The target was ribosome silencing factor from Parolsenella, a member of a protein family that keeps the two ribosomal subunits apart. Its binding site combined hydrophobic and aromatic side chains from strands and helices with loops bearing charged residues.

Target sequence: MTQPMDVAREAALAADAKKATDIVALDVRGLSDVADAIVVCTAANSRLASSVVDEVEDRLRSRFGLSALSVTGENDGPWVLADFGDVLVHVFSPEGRDYYRIERLWGDAPAIDVAFED

The starting binder was a 124-residue nanobody: QVQLQESGGGLVQAGGSLRLSCTVSGRNLIFSSTGWFRQAAGKGREFVAAMDWLYGIKYHTDSVKGRFTISKDSAKNTMYLQMNSLKPEDTAVYYCAHRVGYGDGRSEGEYDNWGQGTQVTVSS

Predicted complex (target, then binder):
């Protein structure tokens, strides 16, 4: 069985590989009715947001055989959500991340330890 | 921009249960939260519970943990507060409140849309 925490780590690594910033992976088991993990990151522009989503999809498919159930939002909008079931991956514009105060979401959720490339 | 309609209040004996509902009308609820506050006679409004519409992250004040459960039906844009093991000190007007974005979700100042309130009375 694919472990949600491993999926979240891979998604975070994929986002990092495509130069997303402010990448946070959260363990939300016991807090969320919807998911086991949330990955949040920031992409500087819509082209980068598309690149991040494509890389996340590619890596999760290659490594876990996992495809997104849906990808919602517009590349030119303030966010894109890639829904992988137990793991939700969000890519925000800098403006969207600031407007919605996404950093406030993880006050009670433990961070998932992700070993980013040096 | 959103409108809130509470229902489900009433009179109940101690140890009993009630379920409050809050239907939220308006635009897209993504990255927003709906919660419940209560105000007993002569007191300030205090946080009870809240939940965001996208991630389902739940918050409860300590005095209601284990007795109250917040939940949602996204298809009906409705947030529920199931109140079990009710005590006379739970007597209050219960308000549904809504906010866009994330902040200190326990602070009433973060919420900019409020319902009219529904009375919950718990008799001893």
């Amino acid at each position: 069985m694919t472990q949600p925490m491993d999926v979240a780590r891979e998604a975070a690594l994929a986002a990092d590989a495509k130069k997303a910033t402010d990448i946070v992976a959260l363990d939300v088991r016991g807090l969320s009715d919807v998911a086991d993990a949330i990955v949040v990151c920031t992409a500087a522009n819509s082209r980068l947001a598309s690149s991040v989503v494509d890389e996340v999809e590619d890596r999760l498919r290659s490594r876990f055989g996992l495809s997104a159930l849906s990808v919602t939002g517009e590349n030119d909008g303030p966010w894109v959500l890639a829904d992988f079931g137990d793991v939700l991956v969000h890519v925000f514009s800098p403006e969207g991340r600031d407007y919605y105060r996404i950093e406030r979401l993880w006050g009670d959720a433990p961070a998932i330890d992700v070993a980013f490339e040096d | 921009q959103v409108q809130l309609q509470e229902s489900g209040g009433g009179l109940v004996q101690a140890g009993g249960s009630l379920r409050l509902s809050c239907t939220v009308s308006g635009r897209n609820l993504i990255f927003s939260s709906t919660g419940w506050f209560r105000q007993a006679a002569g007191k300030g409004r205090e946080f009870v519970a809240a939940m965001d519409w996208l991630y389902g992250i739940k918050y409860h004040t300590d005095s209601v943990k284990g007795r109250f459960t917040i939940s949602k039906d996204s298809a009906k844009n409705t947030m529920y507060l199931q109140m079990n093991s009710l005590k006379p000190e739970d007597t209050a007007v219960y308000y549904c409140a809504h906010r866009v974005g994330y902040g200190d979700g326990r602070s009433e100042g973060e919420y900019d849309n409020w319902g009219q309130g529904t009375q919950v009375t718990v008799s001893s």

All structures and binding outcomes here were computed, and none came from an assay. Numbering is sequential along each chain, without any antibody scheme.

In the starting model, CDR1 residues Ile30 and Phe31 rested on target Trp79. In CDR2, Tyr55 lay against target Ile38, Leu88, His90 and Leu105, while Lys58 formed a salt bridge with target Asp33. CDR3 met the target around Tyr100. Each mutant was built on the best design so far, called the baseline.

The first mutant, p.Tyr102Trp/p.Arg106Lys, resulted in a predicted drop in binding. In CDR3, Tyr102 had shared a backbone hydrogen bond with target Tyr100 and leaned on target Ile102 and Leu105, whereas Arg106 had no regular partner. The larger indole may have fitted poorly, but the mutant gave no reliable pose in which to check.

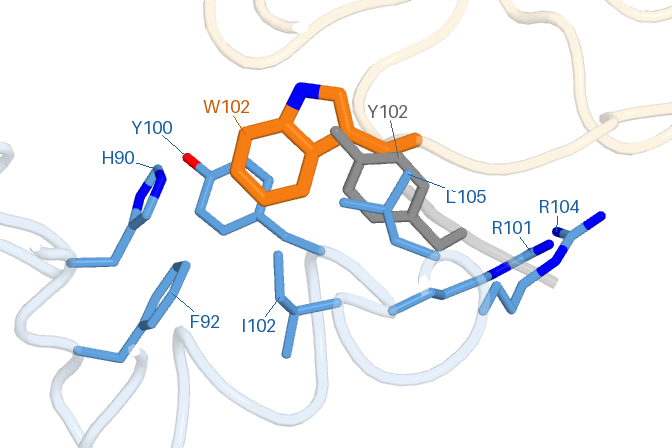
The p.Tyr102Trp substitution near target Tyr100, Ile102 and Leu105, with the old side chain gray, the new one orange and target residues blue. Here and below, any dashes link polar atoms that lie close in one sampled model; only those that persist from model to model count as bonds in the text.

According to the prediction, p.Tyr55Thr/p.Arg106Tyr made the binder no better or worse at holding the target. The small threonine kept a backbone hydrogen bond to target Ser32 and contact with Ile38, but no longer reached Leu88, His90 or Leu105. Binder Leu54 settled against target Leu81, perhaps compensating, while binder position 106 stayed unengaged. The baseline stood.

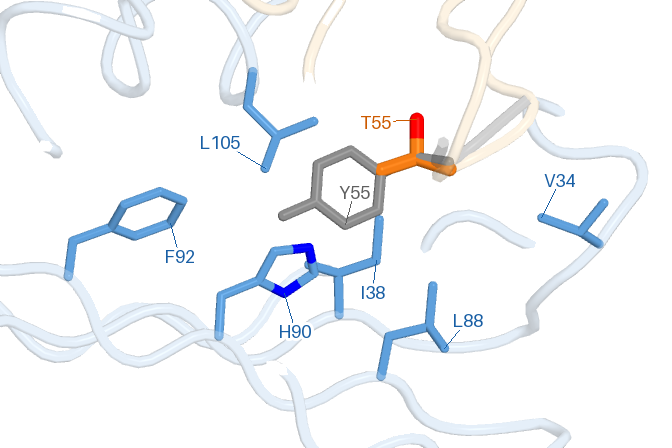
The p.Tyr55Thr substitution beside target Ile38, Leu88, His90 and Leu105.

With p.Lys58Ile/p.Tyr102Arg in place, modelled binding was weaker than for the baseline. Isoleucine removed the charge that had paired with target Asp33, and arginine put a charge where a ring had met target Ile102 and Leu105. Either could have hurt, and the complex was too uncertain to separate them.

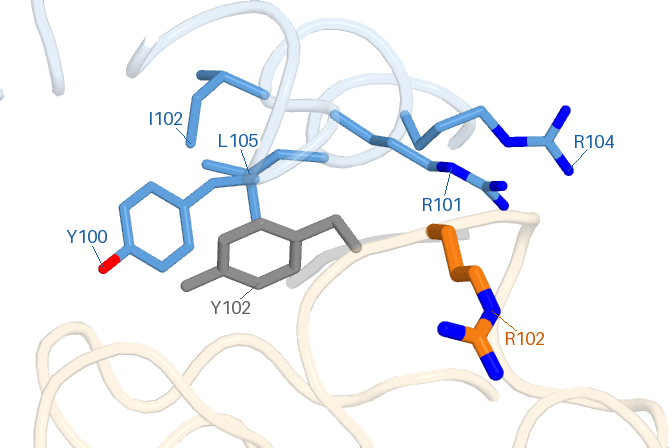
The p.Tyr102Arg substitution, laid onto the baseline pose, near target Tyr100, Ile102 and Arg104.

The p.Tyr55His/p.Ile57Trp mutant was predicted to bind less tightly than the baseline. Binder Ile57 had nestled against target Val28, Leu31 and Ser32. Tryptophan may have crowded that spot, while histidine offered a more polar ring to the patch around target Ile38. No dependable pose emerged to support either idea.

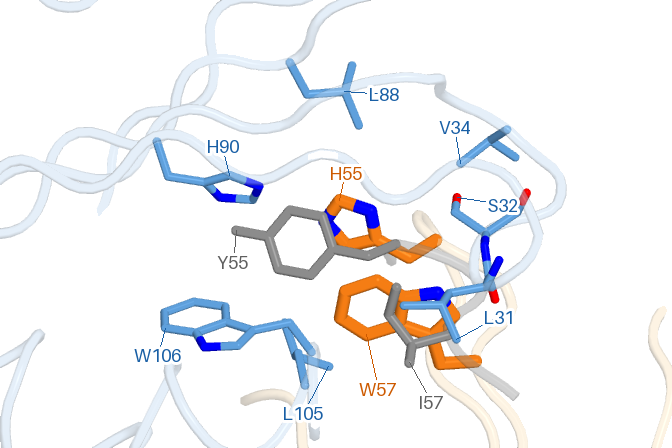
The p.Tyr55His/p.Ile57Trp pair among target Leu31, Ser32, His90 and Leu105.

Introducing p.Ile30Tyr/p.Met51Arg increased the binder's predicted affinity. Binder position 30 stayed on target Trp79, now with an aromatic ring. In CDR2, Met51 had simply rested against target Asp33, whereas Arg51 formed a salt bridge with it. That charge pairing was a plausible source of the gain, though neither substitution was tested alone. Both entered the baseline.

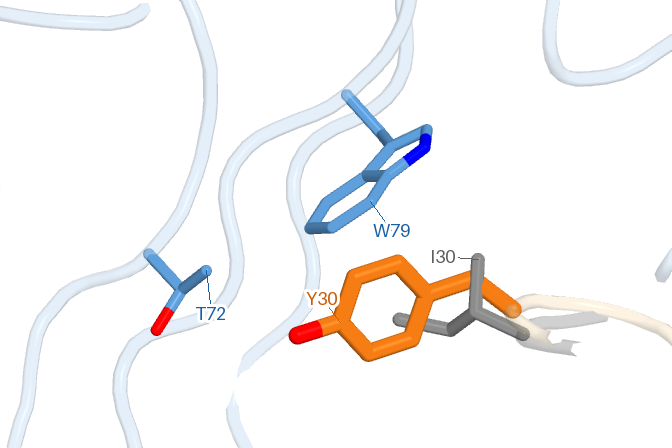
The p.Ile30Tyr substitution next to target Thr72 and Trp79.

The verdict on p.Gly56Arg/p.Gly101Ser was far poorer predicted binding. Binder Gly56 had made a backbone-to-backbone hydrogen bond with target Asp33, and binder Gly101 had only grazed target Tyr100. Glycine allows close approaches and unusual turns, so added side chains may have disturbed either loop. The mutant could not be placed with confidence.

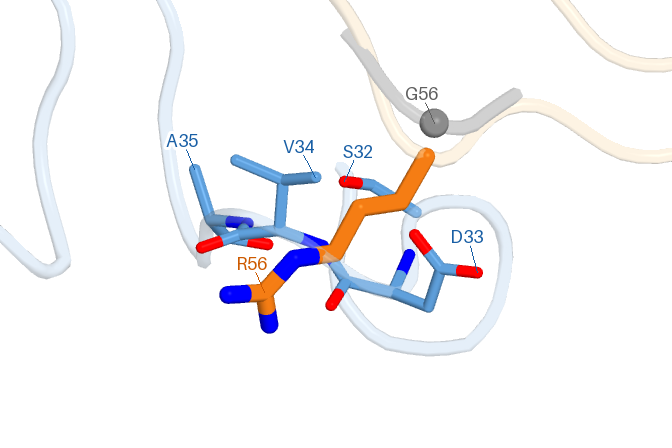
The p.Gly56Arg substitution, laid onto the baseline pose, by target Ser32, Asp33 and Val34.

Were the binder to take on p.Leu54Met/p.Asp104Glu, the expected result would be essentially unchanged binding. In CDR2, methionine turned leucine's glancing contacts into packing against target Trp79 and His90. In CDR3, the longer acid brushed target Asp108 instead of Arg104. Losses elsewhere, including the salt bridge from binder Lys58, may have cancelled any benefit, and neither substitution was kept.

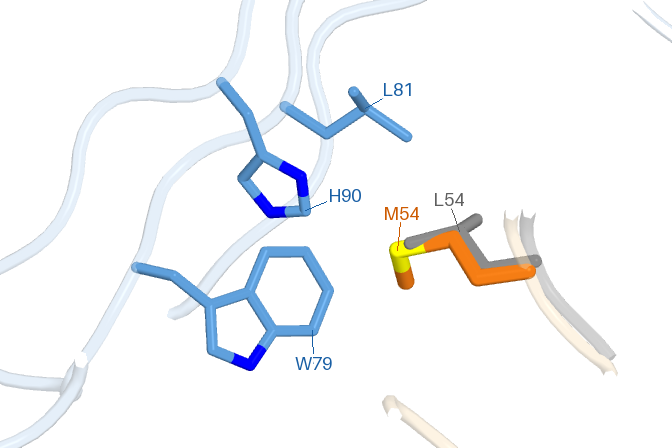
The p.Leu54Met substitution with target Trp79, Leu81 and His90.

By the prediction, p.Tyr102Arg/p.Asp104Ala made the binder much worse at holding the target. It removed the ring lying on target Ile102 and Leu105, along with an acid at the edge of target Arg104. A more positive CDR3 may have been repelled by target Arg101 and Arg104, although there was no trustworthy pose to show it.

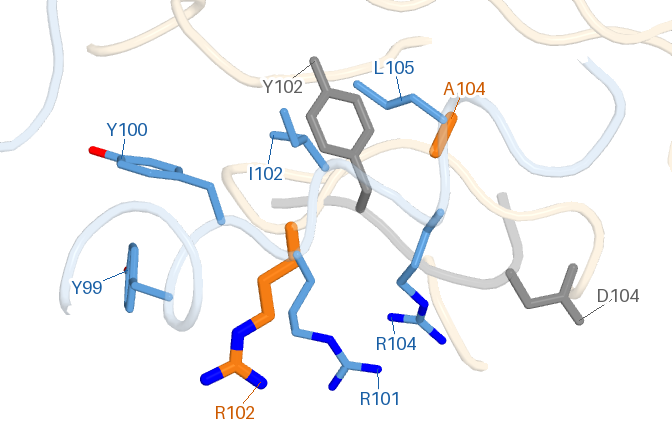
The p.Tyr102Arg/p.Asp104Ala pair near target Tyr100, Arg101 and Arg104.

With p.Arg51Phe/p.Gly56Leu in place, computed binding was far weaker than for the baseline. Both original residues had held target Asp33, one by charge and the other through its backbone. Phenylalanine could not form the salt bridge, and leucine may have obstructed the backbone's approach. The binding geometry remained unresolved.

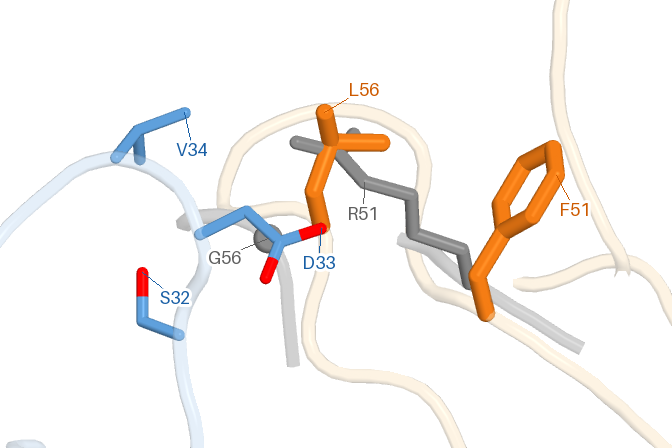
The p.Arg51Phe/p.Gly56Leu pair beside target Ser32, Asp33 and Val34.

The p.Tyr55Phe/p.Tyr102Phe mutant was predicted to bind about as tightly as the baseline. Lacking a hydroxyl, binder Phe55 lost the hydrogen bond to target His90 but added contacts with Phe92 and Ile102. Binder Phe102 kept its hydrophobic partners but lost the backbone bond to target Tyr100. Neither hydroxyl seemed essential, and the baseline stayed as it was.

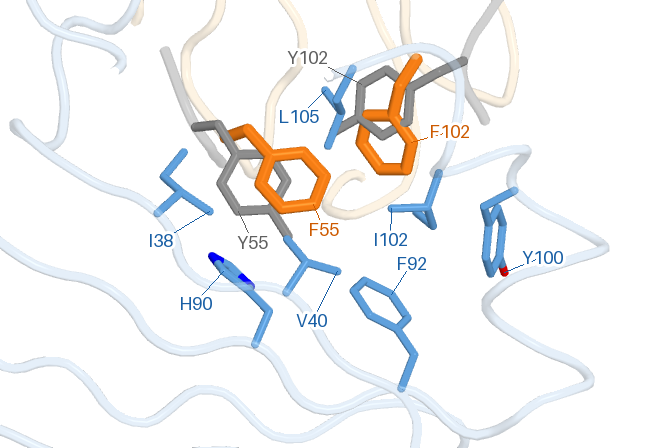
The p.Tyr55Phe/p.Tyr102Phe pair among target His90, Phe92, Tyr100 and Ile102.

Introducing p.Tyr30Arg/p.Tyr55Phe raised the computed affinity. Binder Arg30 still lay on target Trp79, an arrangement that can suit a cation and an aromatic ring. Binder Phe55 gave up target Leu88 and the His90 hydrogen bond while reaching Phe92 and Trp106. Nearby, binder Tyr59 gained a hydrogen bond to the backbone of target Leu105. The credit could not be divided, and both substitutions were carried forward.

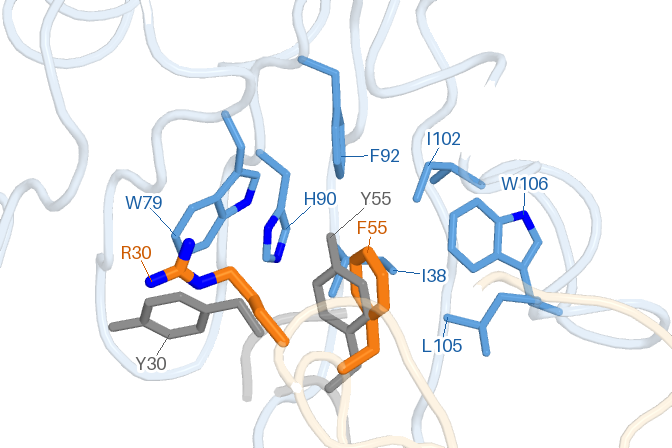
The p.Tyr30Arg/p.Tyr55Phe pair with target Trp79, His90, Phe92 and Trp106.

The bottom line on p.Val100Leu/p.Tyr102Gln was improved predicted binding. Leucine sat on target Tyr100 as valine had, while glutamine surrendered tyrosine's hydrogen bonds and packing and merely skimmed target Arg104. These local contacts did not explain the gain. It may have arisen elsewhere, since binder Arg30 found a salt bridge with target Glu74, and binder Phe31 and Phe55 reached target Ile102 and Val40, respectively. This mutant became the baseline.

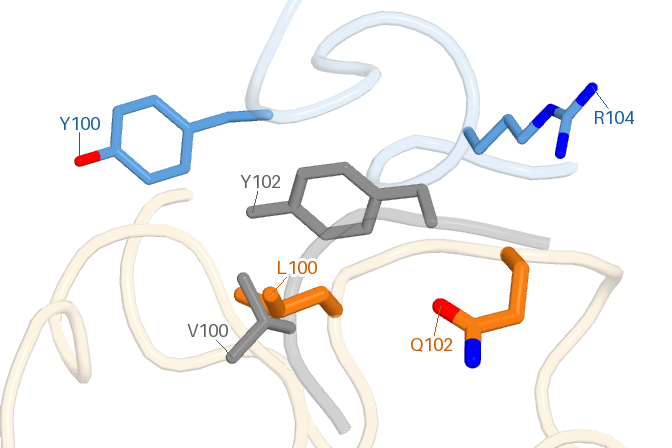
The p.Val100Leu/p.Tyr102Gln pair near target Tyr100 and Arg104, with the old binder laid onto the new pose.

Were the binder to adopt p.Ser33Thr/p.Tyr59Asp, the expected result would be weaker binding. Binder position 33 remained at the fringe of target Leu105, but aspartate lost tyrosine's light contacts with target Trp106 and Gly107. A salt bridge from binder Arg106 to target Asp108 also disappeared, suggesting that another acid was unwelcome near that loop.

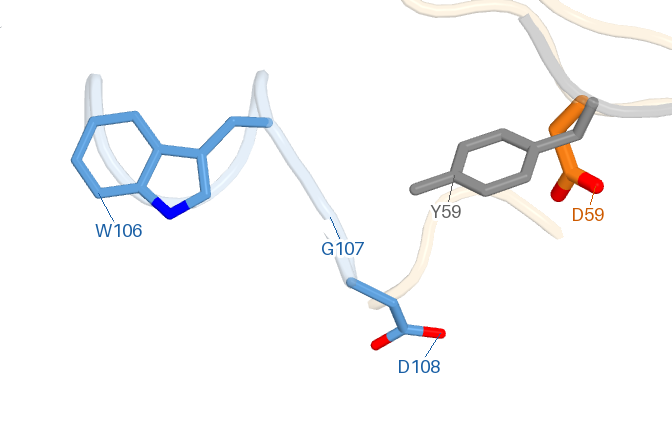
The p.Tyr59Asp substitution by target Trp106, Gly107 and Asp108.

According to the prediction, p.Arg51Trp/p.Gln102Thr left the binder far worse at holding the target. Tryptophan reduced the salt bridge with target Asp33 to a faint touch, while threonine, like glutamine, made only marginal contacts. Binder Arg30 also lost target Glu74, and binder Phe31 lost target Pro78 and Ile102. The missing arginine was the likelier cause, though it was not isolated.

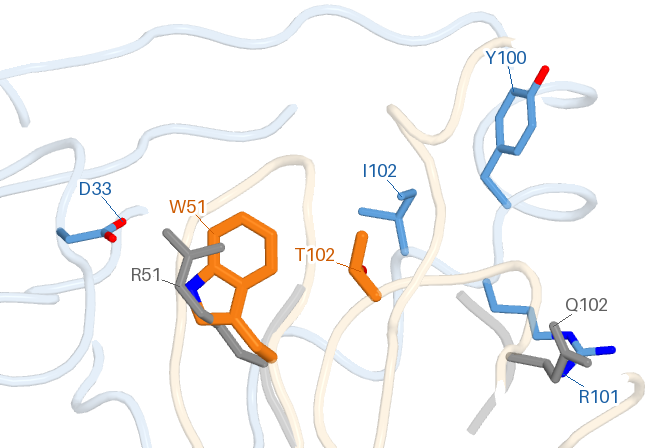
The p.Arg51Trp/p.Gln102Thr pair near target Asp33, Tyr100 and Arg101, with the old binder laid onto the new pose.

With p.Arg99Gln/p.Leu100Val in place, predicted binding was stronger than for the baseline. Binder Arg99 had hovered near target Arg104, so neutral glutamine, which made no lasting contact, may have relieved repulsion. The restored valine stayed on target Tyr100. Binder Gly101 and Tyr59 gained hydrogen bonds to target Arg104 and the Asp108 backbone, respectively. Both substitutions were kept.

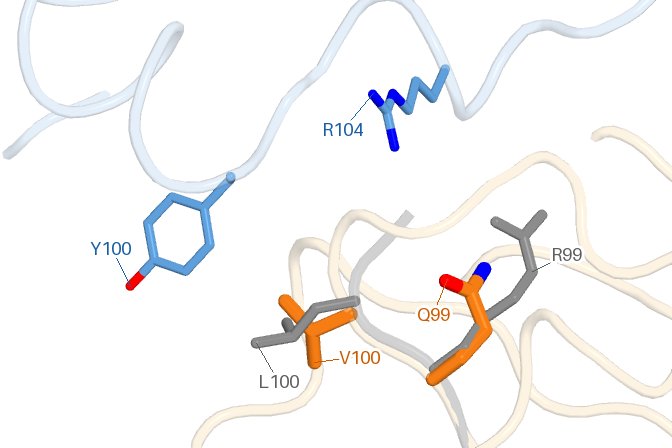
The p.Arg99Gln/p.Leu100Val pair beside target Tyr100 and Arg104.

That mutant was the best design overall, with a confidently modelled interface and far better predicted binding than the start. Its net changes were p.Ile30Arg/p.Met51Arg/p.Tyr55Phe/p.Arg99Gln/p.Tyr102Gln.

Final sequence: QVQLQESGGGLVQAGGSLRLSCTVSGRNLRFSSTGWFRQAAGKGREFVAARDWLFGIKYHTDSVKGRFTISKDSAKNTMYLQMNSLKPEDTAVYYCAHQVGQGDGRSEGEYDNWGQGTQVTVSS

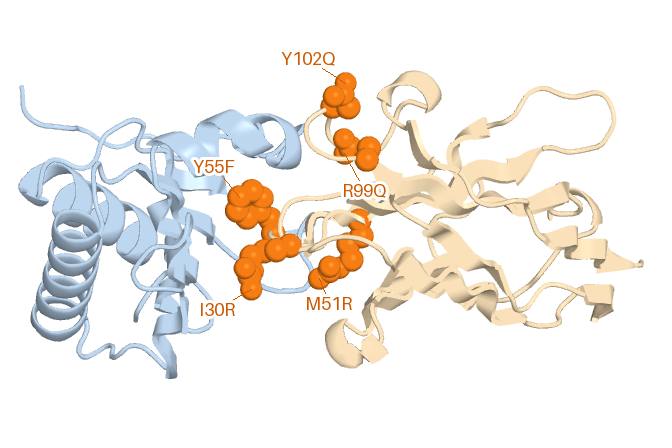
The final complex, with the target pale blue, the binder pale orange and side chains that differ from the start as orange spheres.

The predictions favored a binder that gripped target Asp33 with positive side chains at binder positions 51 and 58 and a glycine backbone at 56. They also favored aromatic rings at binder positions 31 and 55, covering the target surface around Ile38, Trp79, His90, Phe92 and Leu105. Arginine at binder position 30 suited target Trp79, and an aliphatic residue at 100 suited target Tyr100. In CDR3, neutral residues at 99 and 102 fitted the best design, with no ring required at 102.

The changes to avoid, each seen only alongside another substitution, were replacing binder Gly56, trading Arg51 or Lys58 for a hydrophobic residue, and placing tryptophan at binder position 57, aspartate at 59 or arginine at 102.